# Side-chain changes in a minibinder against bacterial acylphosphatase

The starting design is a 64-residue minibinder that lays its second and third helices, and the loop between them, against a bacterial acylphosphatase. All structures and binding outcomes here are computed rather than measured.

Target sequence: MNEDIYAVNLYVSGRVQGVGFRFYTVRVAKRFGITGWVRNLYDGRVEIYAEGRKPNVQGFIEEIKVGPPSAHVSNVVEHWKKIPKHHFGDFSITF

Starting design: MKSKIEIQRELFEQFKASDDRDEKRELMDKIADINIKADGPDFTSEEWREADNIAAIAYKEVNQ

Structure prediction before any mutation:
């Protein structure tokens, strides 16, 4: 049975680069069964593409808002869309 | 007592010296774990940059 798959683009602001954030994101994504990617942006933000079932994506986002101990997440912008199928088979850091 | 950056450096030396893919993955996971769990006082700004670079190099090798 096909069920709705959601994707979200997240833009994470704050003290979020060079504090283990991307590696934290990979760990959380695996825990929630999220596929996609995470990368640092040149403007100091972290960008995440996450796909999965809506409750899992929502739980993932809640952990992203916490971040690892050395991070300070000041804002998270969420751009949601429904997609016909997963575009990625895993979750990884892009450089 | 060893600082967290000294532990990272030692793990990275072991990573570079290993010829075993399973061992390299385990070492990469340990390196990443320290970066994830470190608190703000654990590293200076320069040490954060070093720790981030170590983790990125290990991650790239294991996953690419």
């Amino acid at each position: 049975m096909n069920e709705d798959i959601y994707a979200v683009n997240l833009y994470v602001s704050g003290r979020v680069q060079g504090v283990g954030f991307r590696f934290y994101t990979v760990r959380v994504a695996k825990r929630f069964g999220i596929t996609g990617w995470v990368r640092n942006l040149y403007d100091g933000r972290v960008e995440i593409y996450a796909e999965g079932r809506k409750p899992n994506v929502q739980g993932f986002i809640e952990e992203i808002k916490v971040g690892p101990p050395s991070a300070h997440v000041s804002n998270v912008v969420e751009h949601w869309k429904k997609i016909p199928k997963h575009h990625f088979g895993d979750f990884s850091i892009t450089f | 007592m060893k600082s967290k950056i000294e532990i990272q450096r030692e793990l990275f030396e072991q990573f570079k010296a290993s010829d075993d893919r399973d061992e390299k993955r385990e070492l990469m996971d340990k390196i990443a774990d320290i970066n994830i769990k470190a608190d703000g006082p654990d590293f200076t700004s320069e040490e954060w940059r070093e720790a981030d670079n170590i983790a990125a190099i290990a991650y790239k090798e294991v996953n690419q």

Target Phe23 sits at the centre of the interface, surrounded by binder Ala32 and Ile36 from helix 2 and Ala55 and Tyr59 from helix 3. Binder Ala56, Tyr59 and Lys60 cover target Phe95, while binder Trp48 rests on target Gly18, Val19 and Ser70.

Among the polar contacts, binder Asp33 forms a salt bridge with target Arg27, and binder Asp52 forms one with target Arg22. Backbone hydrogen bonds link binder Asp29 to target Arg27, and binder loop residues Ala38, Asp39 and Gly40 to target Ser70.

## Variant 1: A55V+Y59K

The prediction for A55V+Y59K gives its effect on binding as strongly unfavorable. In the starting design, binder Ala55 touches target Phe23, and binder Tyr59 lies against target Phe23, Ile93 and Phe95 while hydrogen-bonding to the Ile93 backbone. The variant has no reliable bound pose. Lysine probably substitutes poorly for a ring in this hydrophobic patch, and valine may add crowding. The starting design remains the working design.

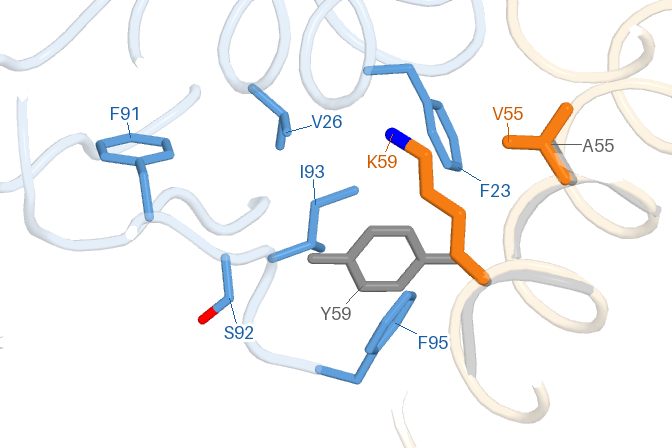
Y59K and A55V laid onto the earlier pose near target Phe23, Ile93 and Phe95, with old side chains gray, new ones orange and target residues blue. Only one of the repeated predictions is pictured each time, with dashes for its possible hydrogen bonds; a bond that most other predictions lack is treated as absent in the text.

## Variant 2: K37E+Y59H

Once K37E+Y59H is in the sequence, predicted affinity is much lower. Binder Lys37, in helix 2, only grazes target Pro69, so the loss of binder Tyr59 is the likelier cause. Histidine keeps a ring, but a smaller, more polar one that may not reach the backbone of target Ile93. The variant cannot be placed with confidence, and neither change is kept.

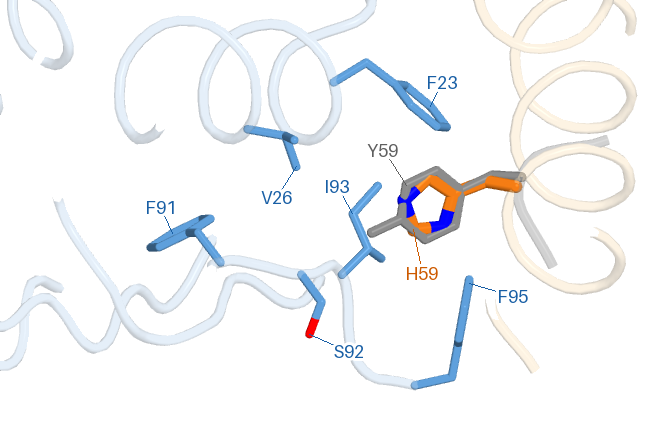
Y59H beside target Phe23, Ile93 and Phe95.

## Variant 3: I36Q+Y59N

From what the model says, I36Q+Y59N likely diminishes binding sharply. Binder Ile36 normally nestles against target Phe23, Tyr24 and Arg27. Replacing it and binder Tyr59 with polar amides plausibly strips hydrophobic cover from target Phe23 on both helices. No dependable pose emerges, and the pair is dropped.

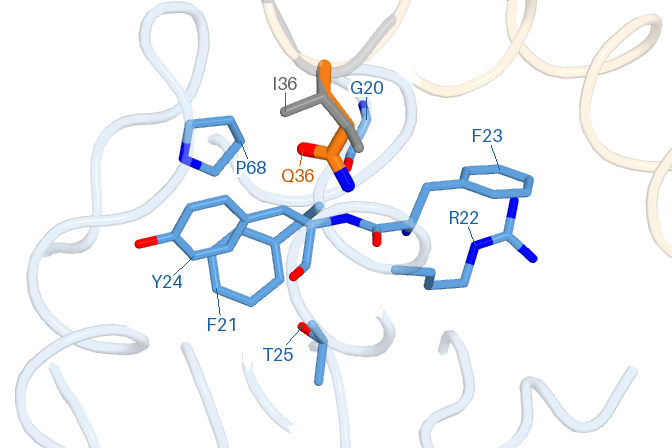
I36Q laid onto the earlier pose near target Gly20, Phe23 and Tyr24.

## Variant 4: D33G+D39R

For this binder, D33G+D39R is predicted to hinder binding severely. Glycine at binder position 33 cannot make the salt bridge to target Arg27 and may loosen helix 2. Arginine at 39 adds bulk and positive charge to the loop that holds target Ser70. Either could explain why the placement becomes uncertain. The working design stays as it is.

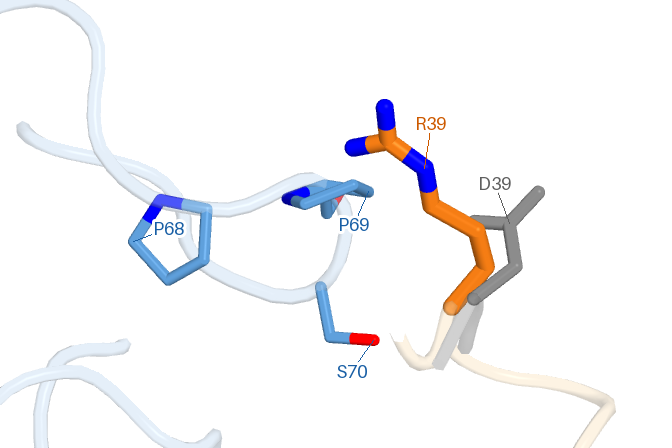
D39R laid onto the earlier pose beside target Pro68, Pro69 and Ser70.

## Variant 5: A32I+D39A

The computed effect of A32I+D39A on binding is favorable. Binder Ile32 meets target Phe23 as alanine did, but offers the ring more hydrocarbon surface. Binder Ala39 retains the backbone hydrogen bond to target Ser70, which needs no carboxylate. Elsewhere, binder Asp29 gains a salt bridge with target Arg27. Fuller packing and the new charge pair may both contribute, though neither change is isolated. Both enter the working design.

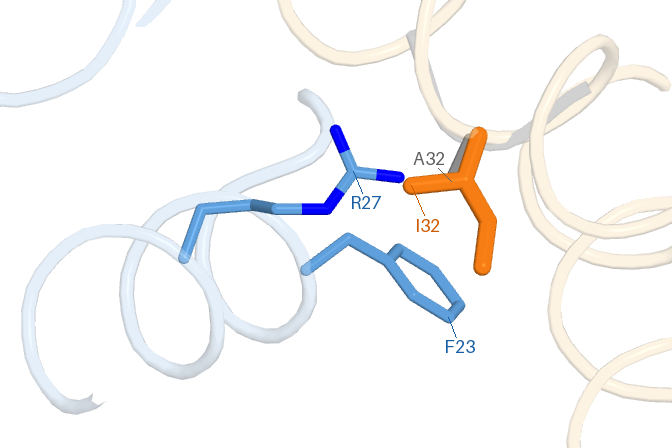
A32I beside target Phe23 and Arg27.

## Variant 6: I32V+Y59N

With I32V+Y59N in place, affinity is expected to be far lower. Valine trims the binder side chain that helix 2 presents to target Phe23. Asparagine at binder position 59 is probably too short and polar to span target Phe23, Ile93 and Phe95 as tyrosine does. There is no trustworthy pose to confirm this, and both changes are discarded.

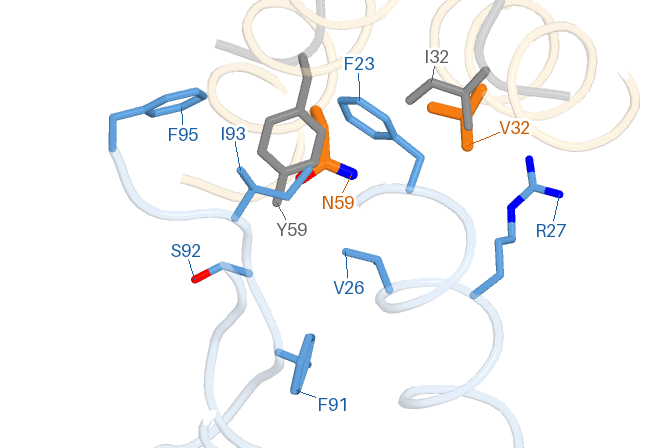
Y59N and I32V near target Phe23, Arg27, Ile93 and Phe95.

## Variant 7: A38V+Y59T

The model suggests that A38V+Y59T greatly weakens binding. Binder Ala38 holds target Ser70 through a backbone bond that valine could make in principle, although its branching may strain the loop. Threonine at binder position 59 keeps a hydroxyl but lacks the ring and reach of tyrosine, which seems the larger loss. The bound arrangement is unresolved, and the working design stands.

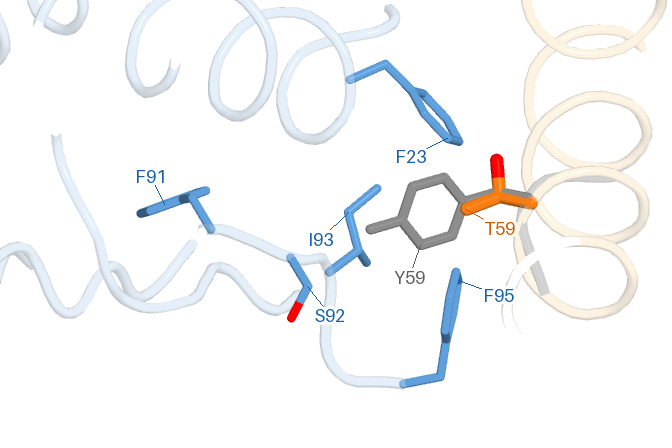
Y59T laid onto the earlier pose near target Phe23, Ile93 and Phe95.

## Variant 8: A38Q+K60I

In this binder, A38Q+K60I badly hinders modelled binding. Glutamine enlarges a loop residue bonded to target Ser70, and isoleucine replaces binder Lys60, which lies on target Phe95. A branched side chain may follow that ring less well than a flexible lysine, despite being more hydrophobic. Without a reliable pose the cause stays open, and neither change is retained.

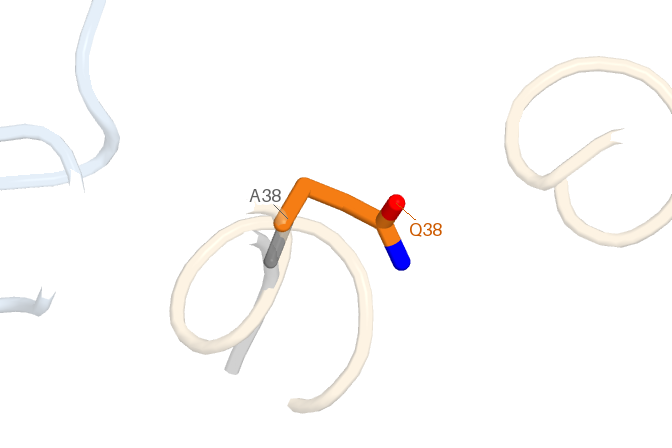
A38Q, with no target residue near enough to be drawn.

## Variant 9: D33E+A39D

The predicted effect of D33E+A39D on binding is strongly unfavorable. Both positions keep their contacts: binder Glu33 still pairs with target Arg27, and the restored binder Asp39 still has its backbone bond to target Ser70. What disappears is the salt bridge from binder Asp29 to target Arg27. The longer glutamate may reposition the arginine, or the loop reversion may undo part of the earlier gain. The working design keeps Asp33 and Ala39.

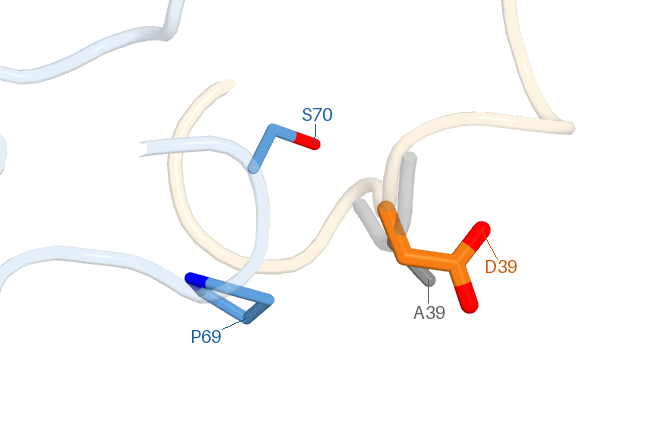
A39D beside target Pro69 and Ser70.

## Variant 10: I36V+K60M

Once I36V+K60M is introduced, computed affinity falls steeply. Valine removes just one carbon from binder Ile36, where it meets target Phe23, Tyr24 and Arg27. Methionine keeps a flexible chain for target Phe95 but loses the charge of binder Lys60. These modest changes leave no convincing pose, a result the old contacts do not readily explain. The pair is set aside.

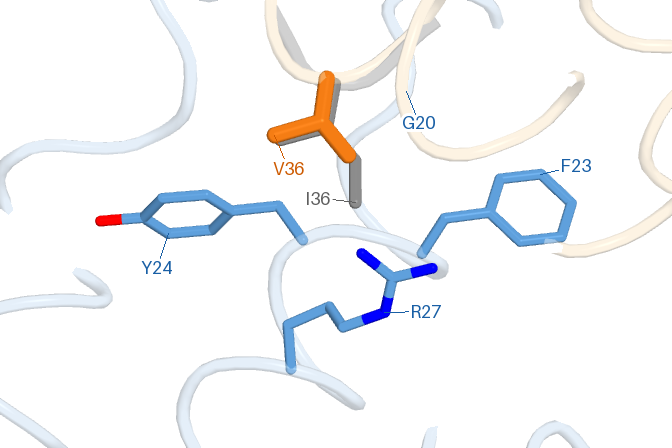
I36V laid onto the earlier pose near target Phe23, Tyr24 and Arg27.

## Variant 11: I36V+Y59H

According to the model, I36V+Y59H likely reduces binding by a wide margin. Both changes shrink binder side chains that enclose target Phe23, so poorer packing is a reasonable inference, although the variant's placement is uncertain. Each also appears in an earlier unfavorable pair, but neither is tested alone. The working design retains Ile36 and Tyr59.

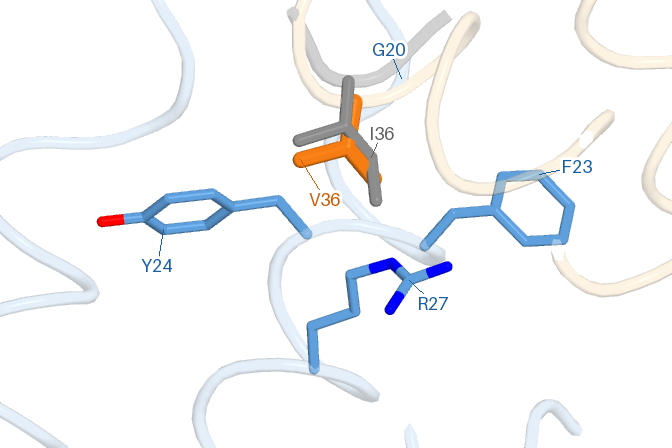
I36V beside target Gly20, Phe23, Tyr24 and Arg27.

## Variant 12: D52E+A56D

For this binder, D52E+A56D is predicted to help binding. Binder Glu52 preserves the salt bridge to target Arg22 and adds a hydrogen bond to the backbone of target Gly18. One turn along helix 3, binder Asp56 keeps alanine's contact with target Phe95 and also pairs with target Arg22. An arginine can engage several carboxylate oxygens at once, which probably suits this arrangement. Both changes are carried forward.

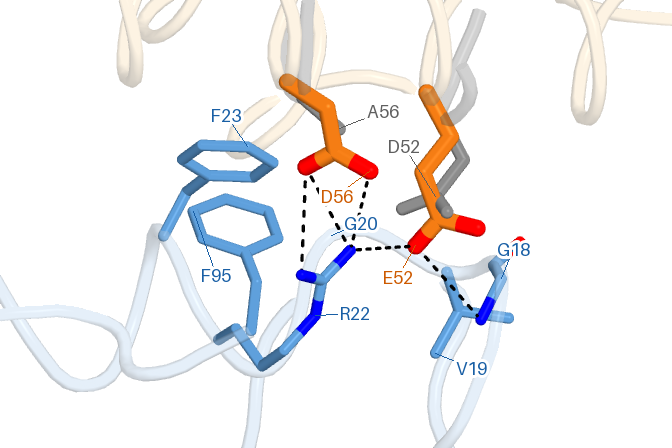
D52E and A56D near target Gly18, Arg22 and Phe95.

## Variant 13: N35G+D56N

The calculation for N35G+D56N gives a strongly unfavorable effect on binding. Binder Asn56 stays against target Phe95, but its neutral amide cannot form the salt bridge to target Arg22. Binder Asn35 lightly brushes target Val19, Gly20 and Phe23, whereas glycine brushes only Phe23.

The pose also shifts. Binder Asp29 loses its bonds to target Arg27, and binder Ile32 moves from target Phe23 to Phe95. Binder Ile36 and Trp48 pick up target Val26 and Gly20, respectively. The lost charge and a more flexible helix 2 could each promote this slippage, and neither change is kept.

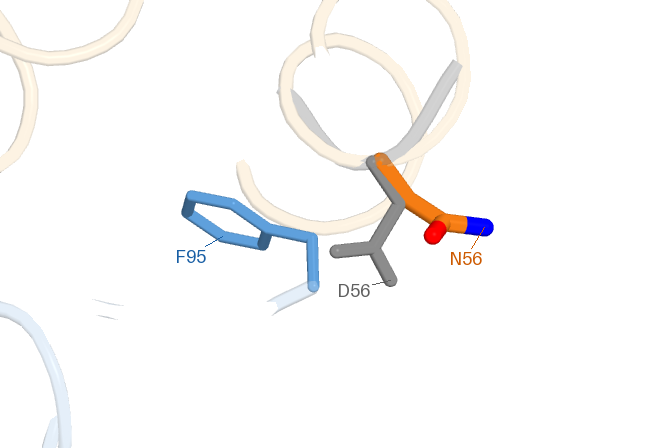
D56N beside target Phe95, with the old binder laid onto the new pose.

## Variant 14: K37V+E52D

With K37V+E52D in the sequence, predicted affinity is much lower. Binder Val37 skims target Pro69 just as lysine does. Binder Asp52, however, loses the bonds that glutamate makes to target Arg22 and Gly18, and only grazes target Gly18 and Phe23. Aspartate does reach that arginine in the starting design, so the extra length may matter particularly once binder Asp56 shares it. Valine may also weaken helix 2. The working design is unchanged.

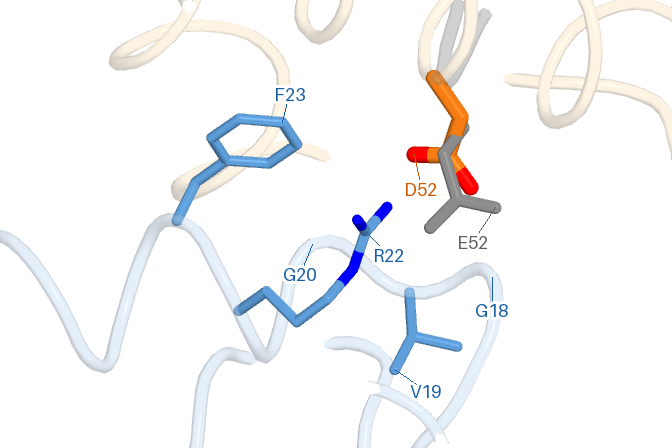
E52D near target Gly18, Arg22 and Phe23.

## Variant 15: P41D+E47D

From what the model says, P41D+E47D likely enhances binding. Neither binder position, 41 in the loop or 47 in helix 3, has a steady target contact before or after. Elsewhere, binder Trp48 and Glu52 settle against target Gly18, and the Glu52 hydrogen bond moves from the backbone of target Gly18 to that of Gly20. Binder Gly40 loses its backbone bond to target Ser70. The benefit appears indirect, perhaps through altered loop geometry that reseats helix 3. Both changes join the working design.

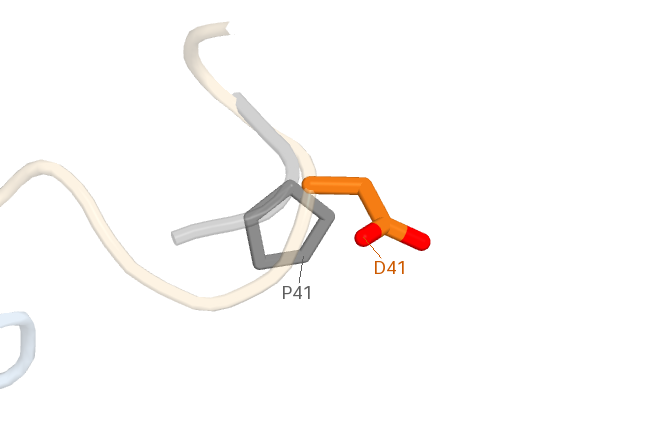
P41D, with no target residue close enough to be drawn.

## Variant 16: E52F+Y59K

Here, E52F+Y59K is expected to hinder binding greatly. Phenylalanine at binder position 52 can make neither the salt bridge to target Arg22 nor the side-chain hydrogen bond to target Gly20. Lysine at binder position 59 brings a charge to the hydrophobic patch around target Ile93. Both seem mismatched to their surroundings, and no reliable pose results. The pair is rejected.

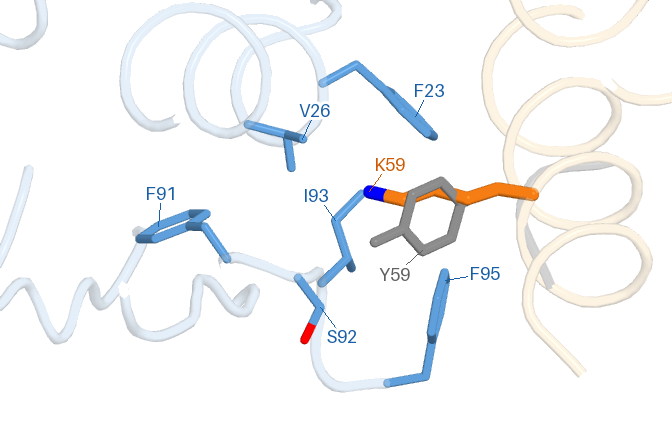
Y59K laid onto the earlier pose near target Phe23, Ile93 and Phe95.

## The resulting design

The best design overall is variant 15, which carries A32I+D39A+P41D+E47D+D52E+A56D. It is predicted to bind far better than the starting design, and its interface is modelled with confidence.

Final design: MKSKIEIQRELFEQFKASDDRDEKRELMDKIIDINIKAAGDDFTSEDWREAENIADIAYKEVNQ

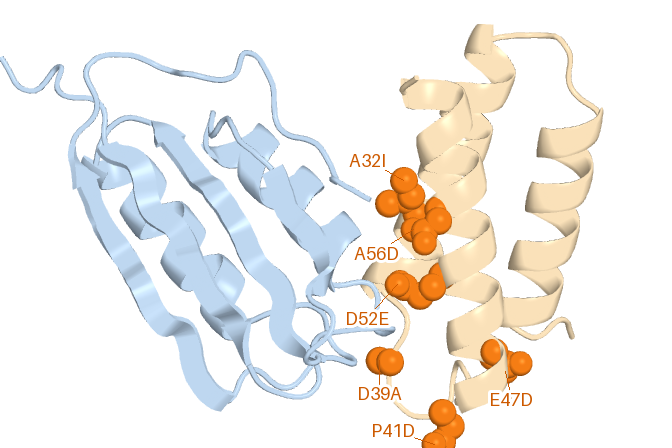
The whole final complex, with the target pale blue, the binder pale orange and the side chains that differ from the start as orange spheres.

## What this target wants from a binder

The predictions favor a hydrophobic centre around target Phe23, built from binder Ile32, Ile36, Ala55 and Tyr59. The tyrosine also reaches target Ile93 and, alongside binder Asp56 and Lys60, covers target Phe95. Every variant replacing binder Ile36, Tyr59 or Lys60 fares far worse, though always with a second change present.

Around that centre, the predictions favor paired acids at each target arginine: binder Asp29 and Asp33 for Arg27, and binder Glu52 and Asp56 for Arg22. Binder Glu52 and the broad ring of Trp48 also engage the target's Gly18 to Gly20 loop, while the small binder Ala38 holds target Ser70 through a backbone bond. Positions without steady contacts, such as binder 41 and 47, may tune this fit.

The changes to avoid, on these predictions, are smaller or more polar side chains in the hydrophobic centre, removal of the acids facing the arginines, and possibly glycine within helix 2. Even exchanges between aspartate and glutamate deserve care, since reach appears to matter along with charge.